Q: The target is a heavy metal sensor signal transduction histidine kinase from Candidatus Woykebacteria, possibly only one domain of it.
Target sequence: MKKLLIEWKHFDKEGETCSRCNETGVHIKQSIRELKTPLLKKGIEIQLRETKLTEDQMDKSNSLLFNGVPIEDVLNEVSVLRNTCNSCGDLTGNPCECRAVQTDNVTHDDIPKEIVKQAILSSIS
Starting antibody Fv, VH then VL: VH: EVQLVESGGGLVQPGGSLRLSCAASGYTDELVVENWVRQAPGKGLEWVGMIWYIIGLTRYNQKFKDRFTISVDKSKNTLYLQMNSLRAEDTAVYYCARGDIVEYNHGLIYWGQGTLVTVSS VL: DIQMTQSPSSLSASVGDRVTITCRASKTIYDRLAWYQQKPGKAPKLLIYSASSLLSGVPSRFSGSGSGTDFTLTISSLQPEDFATYYCQQSNILSSTFGQGTKVEIK

Computed backbone of the complex, before any changes:
């Protein structure tokens, strides 16, 4: 049984995840649900690991890794940038920036489900 | 053995439309990427686009994004290429080709024999 | 878009020659490169995937090398059946691009 370990790193404060990170989490879980059975038929088991980050690790928040490889390296046409993150700022009470992804010159504050699914399918070959 | 057979090519006038079909037979797998690749007479290979079979997601060569549409009918194991607003430079042999997501790193291991599209007045 | 620059566009060689064809990507594609052989009137045939992995049934005189942006197909001792056109392809996830092709002709 071959494994695909998906690691989602996100900042939490007192059990709360910012809404921007939470949207990425929703997309990850939906993508796993859609792909779990087809991949299992091919002998591939998906495992999700959530890694809760502390405030001093904020710059790494909303990171997604596939067997240790960041999504921007799995999908080399996806770029990573950081931009103003109001939901993270609301949790901390301070200005903050979160990771965003850019595809086709469009910036996505959360990682779109279709991109997550493509990264999953790209990591099993 | 997987076999891919294109059909629907022919002569069409500029500005016209044409739909190509690619019928797949043999062992069927959901974890494939179906591609259209064309080759103008005497020219090299040009990737048109692909569809990720299991998730239905399409990707296109930007050159064709506004005029060409890729779809699949899973009940018929048939891949389609809808071509609109055809031009003389779209004259080519059109191949369907399949890559396996799990094996061969999406390399196009299965090809049809192609169908000729001629765009001429 | 990732551009693939293949060279040379054509070459002439004799049976037994060592032939080298190069392909350069405009940005890193890691090892996501395939090589194809095409004979006139036929569909292309996959030779090499993942830059260096030889497809089963392809003669061992074919080899691929490289990673990142610079890739090479080598035919160690050219045979009569190897006169064909060769294409590299970046087989990346969000797009794909073929090189312009290299025609290998009898000298």
């Amino acid at each position: 049984m071959k494994k695909l370990l998906i690691e989602w790193k996100h900042f939490d404060k007192e059990g709360e995840t910012c809404s921007r990170c939470n949207e990425t989490g929703v997309h990850i879980k939906q993508s796993i649900r859609e792909l779990k059975t087809p991949l299992l038929k091919k002998g591939i088991e998906i495992q999700l690991r959530e890694t809760k980050l502390t405030e001093d690790q904020m710059d790494k928040s909303n990171s997604l890794l596939f067997n240790g490889v960041p999504i921007e390296d799995v999908l080399n046409e996806v770029s990573v940038l950081r931009n103003t993150c109001n939901s993270c700022g609301d949790l901390t009470g301070n200005p903050c920036e979160c990771r965003a992804v850019q595809t086709d010159n469009v910036t996505h504050d959360d990682i779109p489900k279709e991109i997550v699914k493509q990264a999953i399918l790209s990591s099993i070959s | 053995e997987v076999q891919l057979v294109e059909s629907g090519g022919g002569l069409v006038q500029p500005g016209g439309s044409l739909r190509l079909s690619c019928a797949a037979s043999g062992y069927t797998d959901e974890l494939v990427v179906e591609n259209w690749v064309r080759q103008a007479p005497g020219k090299g290979l040009e990737w048109v686009g692909m569809i990720w079979y299991i998730i239905g997601l399409t990707r296109y060569n930007q050159k064709f994004k506004d005029r060409f549409t890729i779809s699949v009918d899973k009940s018929k194991n048939t891949l389609y290429l809808q071509m609109n607003s055809l031009r003389a430079e779209d004259t080519a042999v059109y191949y369907c080709a399949r890559g396996d997501i799990v094996e061969y790193n999406h390399g196009l291991i299965y090809w049809g024999q192609g169908t000729l599209v001629t765009v001429s007045s | 878009d990732i551009q693939m620059t293949q060279s040379p566009s054509s070459l002439s060689a004799s049976v037994g020659d060592r032939v080298t064809i190069t392909c350069r990507a405009s940005k890193t594609i890691y090892d996501r490169l395939a090589w194809y052989q095409q004979k006139p009137g036929k569909a292309p045939k996959l030779l090499i995937y993942s830059a260096s992995s030889l497809l089963s049934g392809v003669p061992s005189r074919f080899s691929g090398s490289g990673s990142g942006t610079d890739f090479t197909l080598t035919i160690s001792s050219l045979q009569p059946e190897d006169f064909a056109t060769y294409y590299c392809q970046q087989s990346n996830i969000l797009s794909s691009t073929f090189g312009q092709g290299t025609k290998v002709e009898i000298k």
Numbering runs sequentially along each chain. H: and L: mark the binder's heavy and light chains, and residues without a prefix are the target's. Every structure and every binding outcome discussed here is computed, and nothing has been measured. The first candidate pairs H:I101T with L:K27H. Is it worth pursuing for binding?

A: No, it is predicted to bind far worse, so the starting design remains the working design. H:I101, in CDR-H3, packs against the target's L121 and I124. L:K27, in CDR-L1, hydrogen-bonds to the backbone of N76. The model can't place the mutant with confidence, so its new contacts can't be read. A likely factor is that threonine is smaller and more polar than isoleucine, a poor match for two greasy target residues, but L:K27H may share the blame.

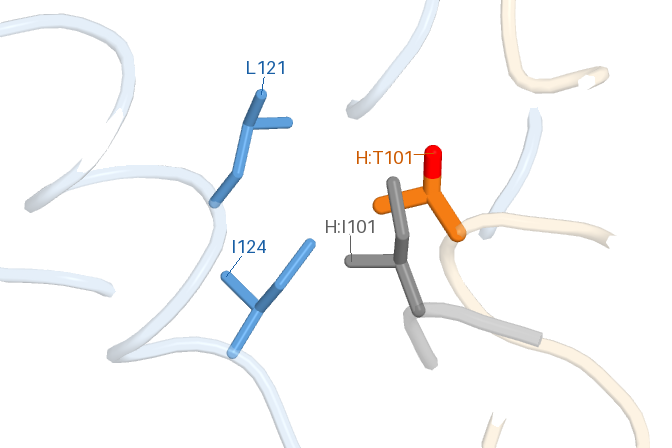
Close-up of H:I101T near the target's L121 and I124, with the old side chain gray, the new one orange and the target's residues blue. Here and below, any dashes link polar atoms that lie close in one sampled model; the discussion ignores those that don't recur across predictions.

Q: Next, L:Y30G with L:N92D. Does this candidate enhance binding of the binder to the target?

A: No, predicted binding is about unaltered, and the working design stays. L:Y30, in CDR-L1, hydrogen-bonds to D73 and packs on D73 and N76; glycine has no side chain to do either. L:N92, in CDR-L3, hydrogen-bonds to N76 and E77, while the aspartate holds nothing steadily. L:I2, L:K27 and L:T28 also lose their contacts with N76 or E77. In exchange, H:D100 and H:E103 form salt bridges with K42. Those new charge pairs may offset the light-chain losses.

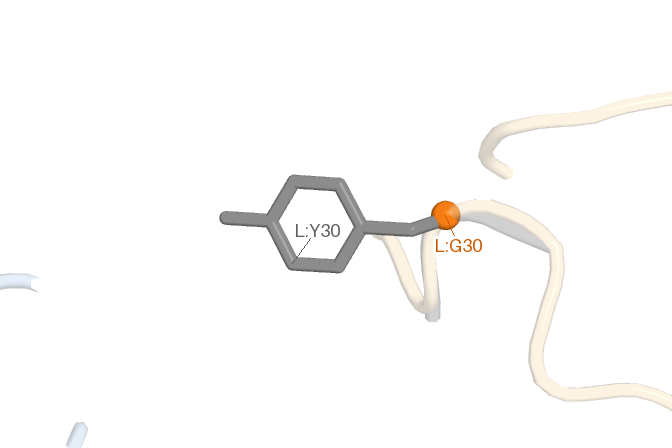
Close-up of L:Y30G, with the old binder laid onto the new pose and no target residue close enough to be drawn.

Q: Two CDR-H2 mutations now, H:I55Y and H:L57W. A basic question: what do they do to affinity for the target?

A: They are predicted to reduce it greatly, so neither is kept. H:I55 packs on K117 and L121, and H:L57 on E114 and Q118. With both replaced, no trustworthy binding pose emerges. The two larger aromatic rings may simply be too bulky for the space two aliphatic side chains filled, though the pair can't say which one matters more.

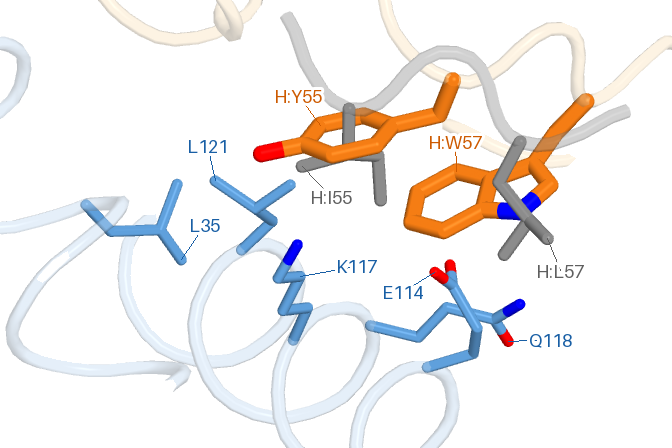
Close-up of H:L57W and H:I55Y near the target's L35, E114, K117, Q118 and L121.

Q: I'm curious whether H:D29L with L:R32H leaves the target bound more firmly than the working design does.

A: No, much less firmly, by prediction, and the working design is unchanged. H:D29, in CDR-H1, makes a salt bridge with K42. L:R32, in CDR-L1, uses its side chain to hydrogen-bond to the backbone of V74. The mutant's pose is too uncertain to show what replaces them. Leucine has no charge to offer the lysine, which is a plausible part of the loss, but L:R32H is not separated from it.

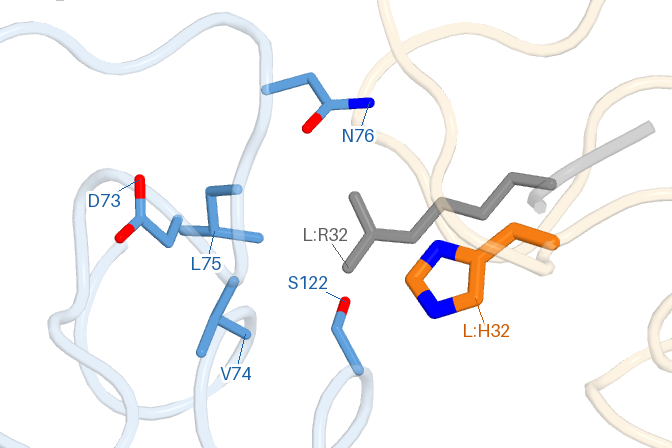
Close-up of L:R32H near the target's D73, V74, L75, N76 and S122.

Q: Would H:D29T with L:T28W hurt how this binder sticks to the target?

A: Yes, it's predicted to hurt badly, and the candidate is dropped. H:D29 again gives up its salt bridge partner role with K42, this time to a neutral, polar threonine. L:T28, in CDR-L1, hydrogen-bonds to N76 through its own backbone, so a tryptophan there would matter mainly through its bulk. Once more the model settles on no reliable pose. Losing the negative charge near K42 is a reasonable suspect, but not an isolated one.

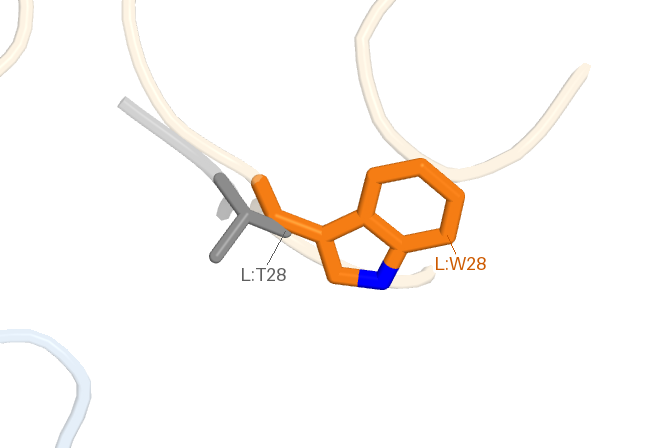
Close-up of L:T28W, with no target residue close enough to be drawn.

Q: Then a single mutation in CDR-H2, H:G56D. Is it worth pursuing for binding?

A: Yes, it is predicted to bind better, and it becomes the working design. The contacts don't explain why: neither the glycine nor the aspartate touches the target steadily, and no neighbouring contact is seen to change. Because the mutation stands alone, the predicted gain does belong to it, but its cause stays open.

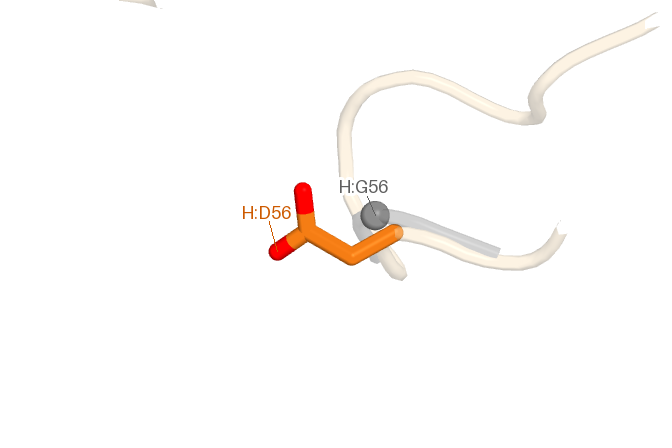
Close-up of H:G56D, with no target residue close enough to be drawn.

Q: On top of H:G56D, take H:N105P with L:L94F. Does that enhance binding of the binder to the target?

A: Yes, it is predicted to enhance binding, and both mutations are carried forward. In CDR-H3, H:N105 only grazes S125, while the proline packs on it. In CDR-L3, L:L94 packs on E77, and the phenylalanine reaches both L75 and E77. Elsewhere, H:I54 gains L121, H:D100 gains a salt bridge with K42, and H:I101 trades L121 for S125; H:L57 loses E114 and L:I2 loses E77. The broader nonpolar surface of phenylalanine probably suits L75, but the two mutations share the credit.

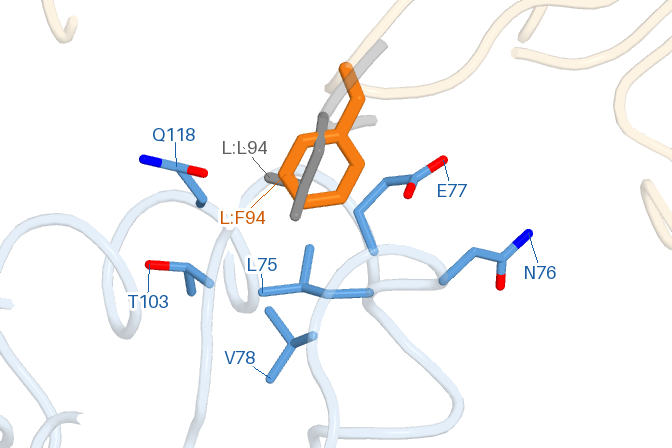
Close-up of L:L94F near the target's L75, N76, E77, V78, T103 and Q118.

Q: Here is L:Y30G again, now alone. What does it do to affinity for the target?

A: It leaves it about alone, by prediction, and the tyrosine stays in the working design. In this pose L:Y30 makes only slight contact with D73 and N76, so glycine has little to lose. H:R59 does drop its hydrogen bond to Q118, without a visible cost in the prediction. It seems the tyrosine's ring contributes little here.

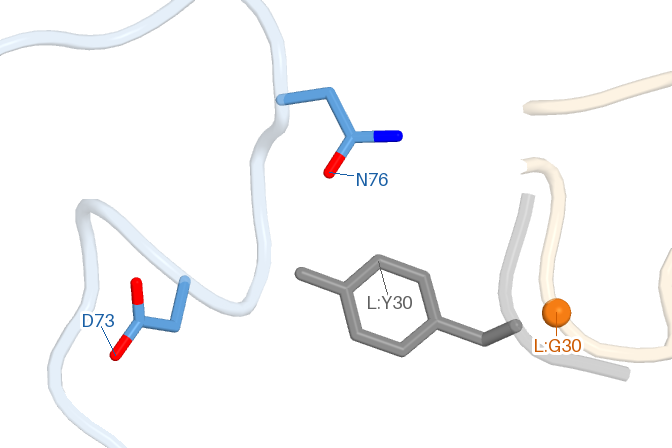
Close-up of L:Y30G near the target's D73 and N76.

Q: I'm curious whether L:L55Q with L:I93L leaves the target bound more firmly than the working design does.

A: No, less firmly, the model predicts, and neither is adopted. L:L55, in CDR-L2, has no steady target contact before or after. L:I93, in CDR-L3, packs on Q118; as leucine it also reaches L75. Meanwhile H:D100 loses its salt bridge with K42 and H:I101 loses S125. The added light-chain contact may not make up for the lost charge pair, and the candidate doesn't show which mutation is responsible.

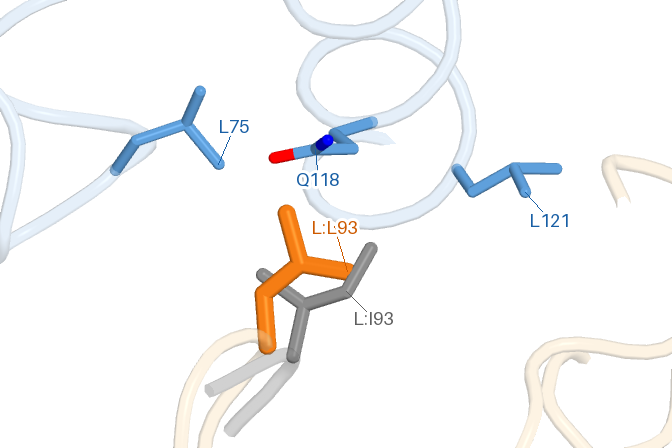
Close-up of L:I93L near the target's L75, Q118 and L121.

Q: Would H:E103D with L:I93L hurt how this binder sticks to the target?

A: Yes, it's predicted to hurt, so the working design stands. On paper the contacts improve: in CDR-H3, H:E103 touches nothing steadily, but the aspartate makes a salt bridge with K42, and leucine at L:93 packs on L75 and S122 as well as Q118. The only listed loss is the hydrogen bond from H:R59 to Q118. That hardly accounts for the result, and the pair leaves the cause undivided.

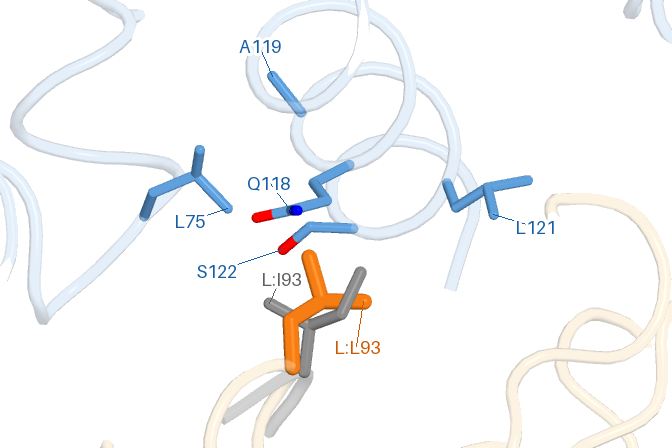
Close-up of L:I93L near the target's L75, Q118, A119, L121 and S122.

Q: Back to CDR-H2, with H:I54R and H:L57S together. Is this candidate worth pursuing for binding?

A: No, it is predicted to bind far worse and is set aside. H:I54 packs on L35, P38 and L121. The arginine keeps only P38 and hydrogen-bonds to the backbone of E34. H:L57 packs on Q118, and the serine hydrogen-bonds to it instead. L:T28 gains N76 and L:I93 gains L75, but H:D100 loses K42, and H:I101 and H:H106 both lose S125. A charged side chain is probably a poor substitute among the target's leucines, though H:L57S changes too.

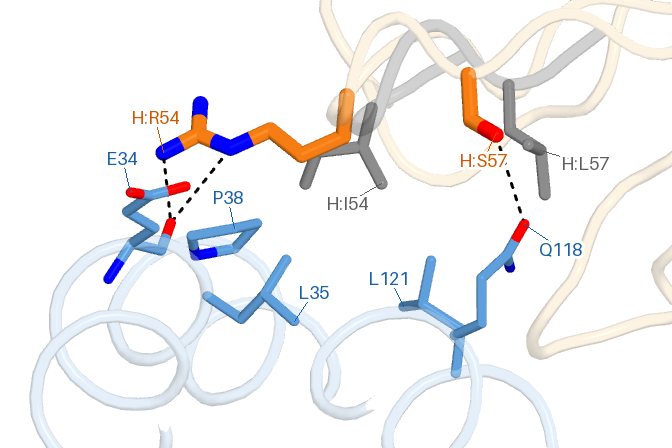
Close-up of H:I54R and H:L57S near the target's E34, L35, P38, Q118 and L121.

Q: And H:D29H with H:I54E: does that enhance binding of the binder to the target?

A: No, it is predicted to reduce binding greatly, and the working design holds. H:D29 loses the acid that pairs with K42, and H:I54 swaps a greasy side chain facing L35, P38 and L121 for a negatively charged one. No dependable pose results. Both changes look chemically unfavourable, so the loss can't be assigned to either.

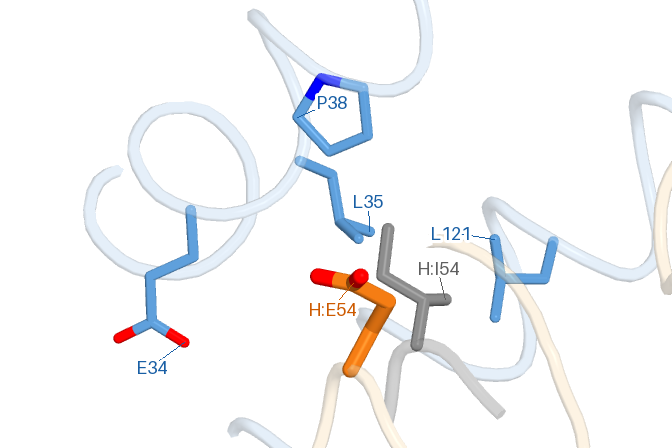
Close-up of H:I54E near the target's E34, L35, P38 and L121.

Q: What does H:Y53S, on its own, do to affinity for the target?

A: It is predicted to reduce it, so the tyrosine stays. Neither residue, in CDR-H2, has a steady target contact. Around them, H:I54 loses L35 while H:E30 gains a salt bridge with K41. The much smaller serine may support the loop less well, which would fit the slip at H:I54, but the contacts give only a partial explanation.

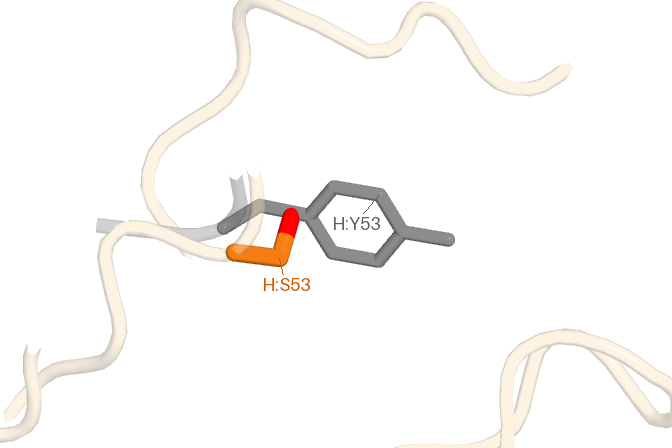
Close-up of H:Y53S, with no target residue close enough to be drawn.

Q: I'm curious whether H:L57P with L:Y30L leaves the target bound more firmly than the working design does.

A: No, less firmly, by prediction, and neither is kept. H:L57 leaves Q118, and the proline packs on E114 instead. L:Y30 barely meets D73 and N76, whereas leucine packs on N76. H:R59 gains a salt bridge with E114, H:I101 exchanges S125 for L121, and L:I93 gains L75. Against that, H:I54 loses L121 and H:D100 loses K42. Those two losses may outweigh the gains, but the mutations aren't separated.

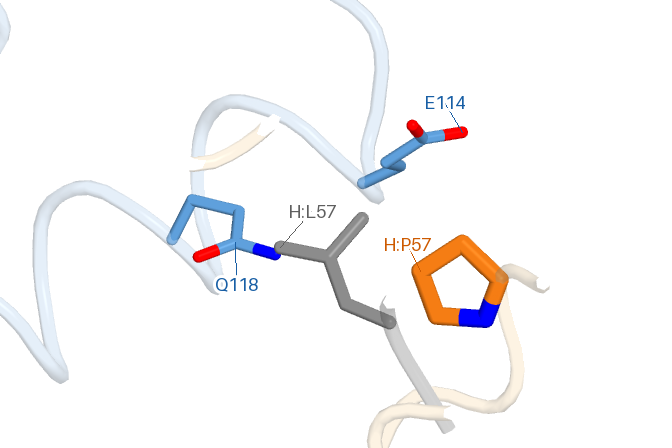
Close-up of H:L57P near the target's E114 and Q118.

Q: Would H:D100N with H:E103D, both in CDR-H3, hurt how this binder sticks to the target?

A: No, it should help, according to the prediction, and the pair joins the working design. H:D100 has a salt bridge with K42 that the neutral asparagine gives up. H:E103 has no steady contact, but the aspartate both packs on K42 and forms a salt bridge with it. H:I101 also regains L121. The negative charge facing the lysine has in effect moved from position 100 to 103, which may suit it better; the credit belongs to the pair.

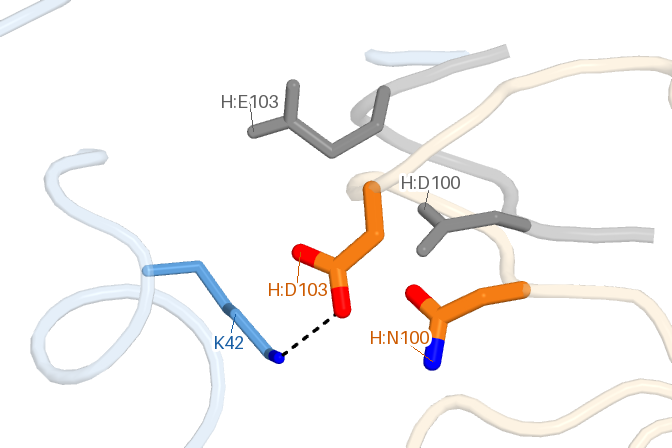
Close-up of H:E103D and H:D100N near the target's K42.

Q: L:I93F, alone. Is it worth pursuing for binding?

A: No, it is predicted to bind worse, and the isoleucine stays. L:I93 packs on Q118, and phenylalanine keeps that contact while adding S122. More contact doesn't mean a better prediction here. The larger ring may fit less comfortably, but the contacts alone don't show it.

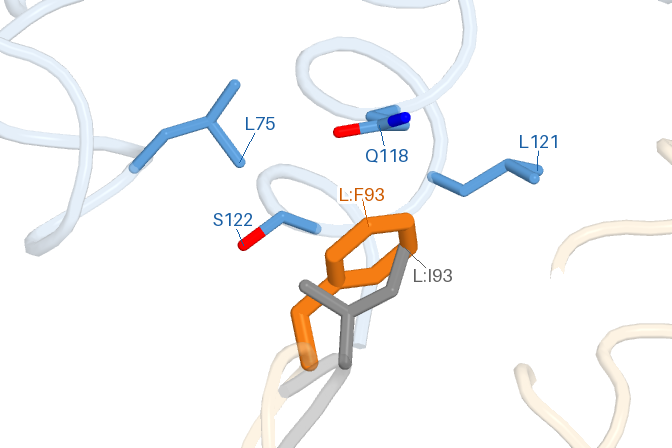
Close-up of L:I93F near the target's L75, Q118, L121 and S122.

Q: Which design comes out best overall, and what does this target want from a binder?

A: The best is the working design carrying H:G56D, H:N105P, L:L94F, H:D100N and H:E103D, predicted to bind far better than the start.
Best design, VH then VL: VH: EVQLVESGGGLVQPGGSLRLSCAASGYTDELVVENWVRQAPGKGLEWVGMIWYIIDLTRYNQKFKDRFTISVDKSKNTLYLQMNSLRAEDTAVYYCARGNIVDYPHGLIYWGQGTLVTVSS VL: DIQMTQSPSSLSASVGDRVTITCRASKTIYDRLAWYQQKPGKAPKLLIYSASSLLSGVPSRFSGSGSGTDFTLTISSLQPEDFATYYCQQSNIFSSTFGQGTKVEIK

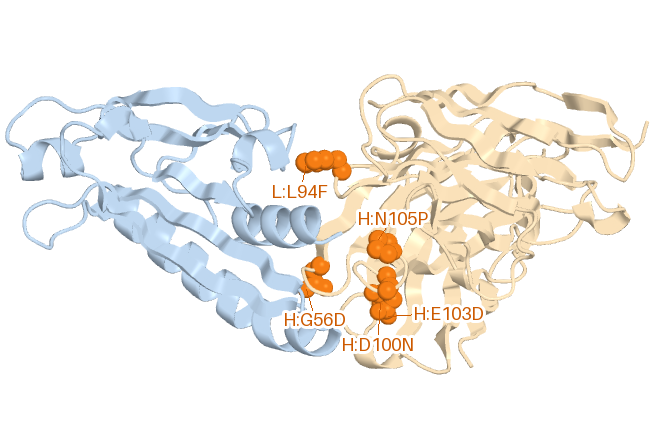
The whole final complex, with the target pale blue, the binder pale orange and the side chains that differ from the start shown as orange spheres.

The predictions favor negative charge near the target's K42. H:D29 supplies it, and all three replacements there, leucine, threonine and histidine, fall far behind, though always with a second mutation. H:D103 supplies it too, but its gain came together with H:D100N, and it sat in a losing pair with L:I93L.

They also favor compact, greasy side chains over the target's nonpolar patch: H:I54 on L35 and P38, H:I55 on K117 and L121, and H:I101 on L121 and I124. Charge at H:54, a large aromatic at H:55 and threonine at H:101 all appear in strongly losing pairs. H:L57, on Q118, is best left as leucine, since tryptophan, serine and proline all appear in losing pairs.

On the light chain, isoleucine at L:93 is favored: phenylalanine alone does worse, and leucine loses in both its pairs. Phenylalanine at L:94, against L75 and E77, looks favorable, though it arrived with H:N105P. L:Y30 tolerates glycine and seems to matter little.

Two positions count without touching the target: aspartate is favored at H:56 and tyrosine at H:53, for reasons the contacts leave largely unexplained. What to avoid, then, is removing the acid facing K42, putting charge into the greasy patch, or trusting added contacts alone as a sign of better binding.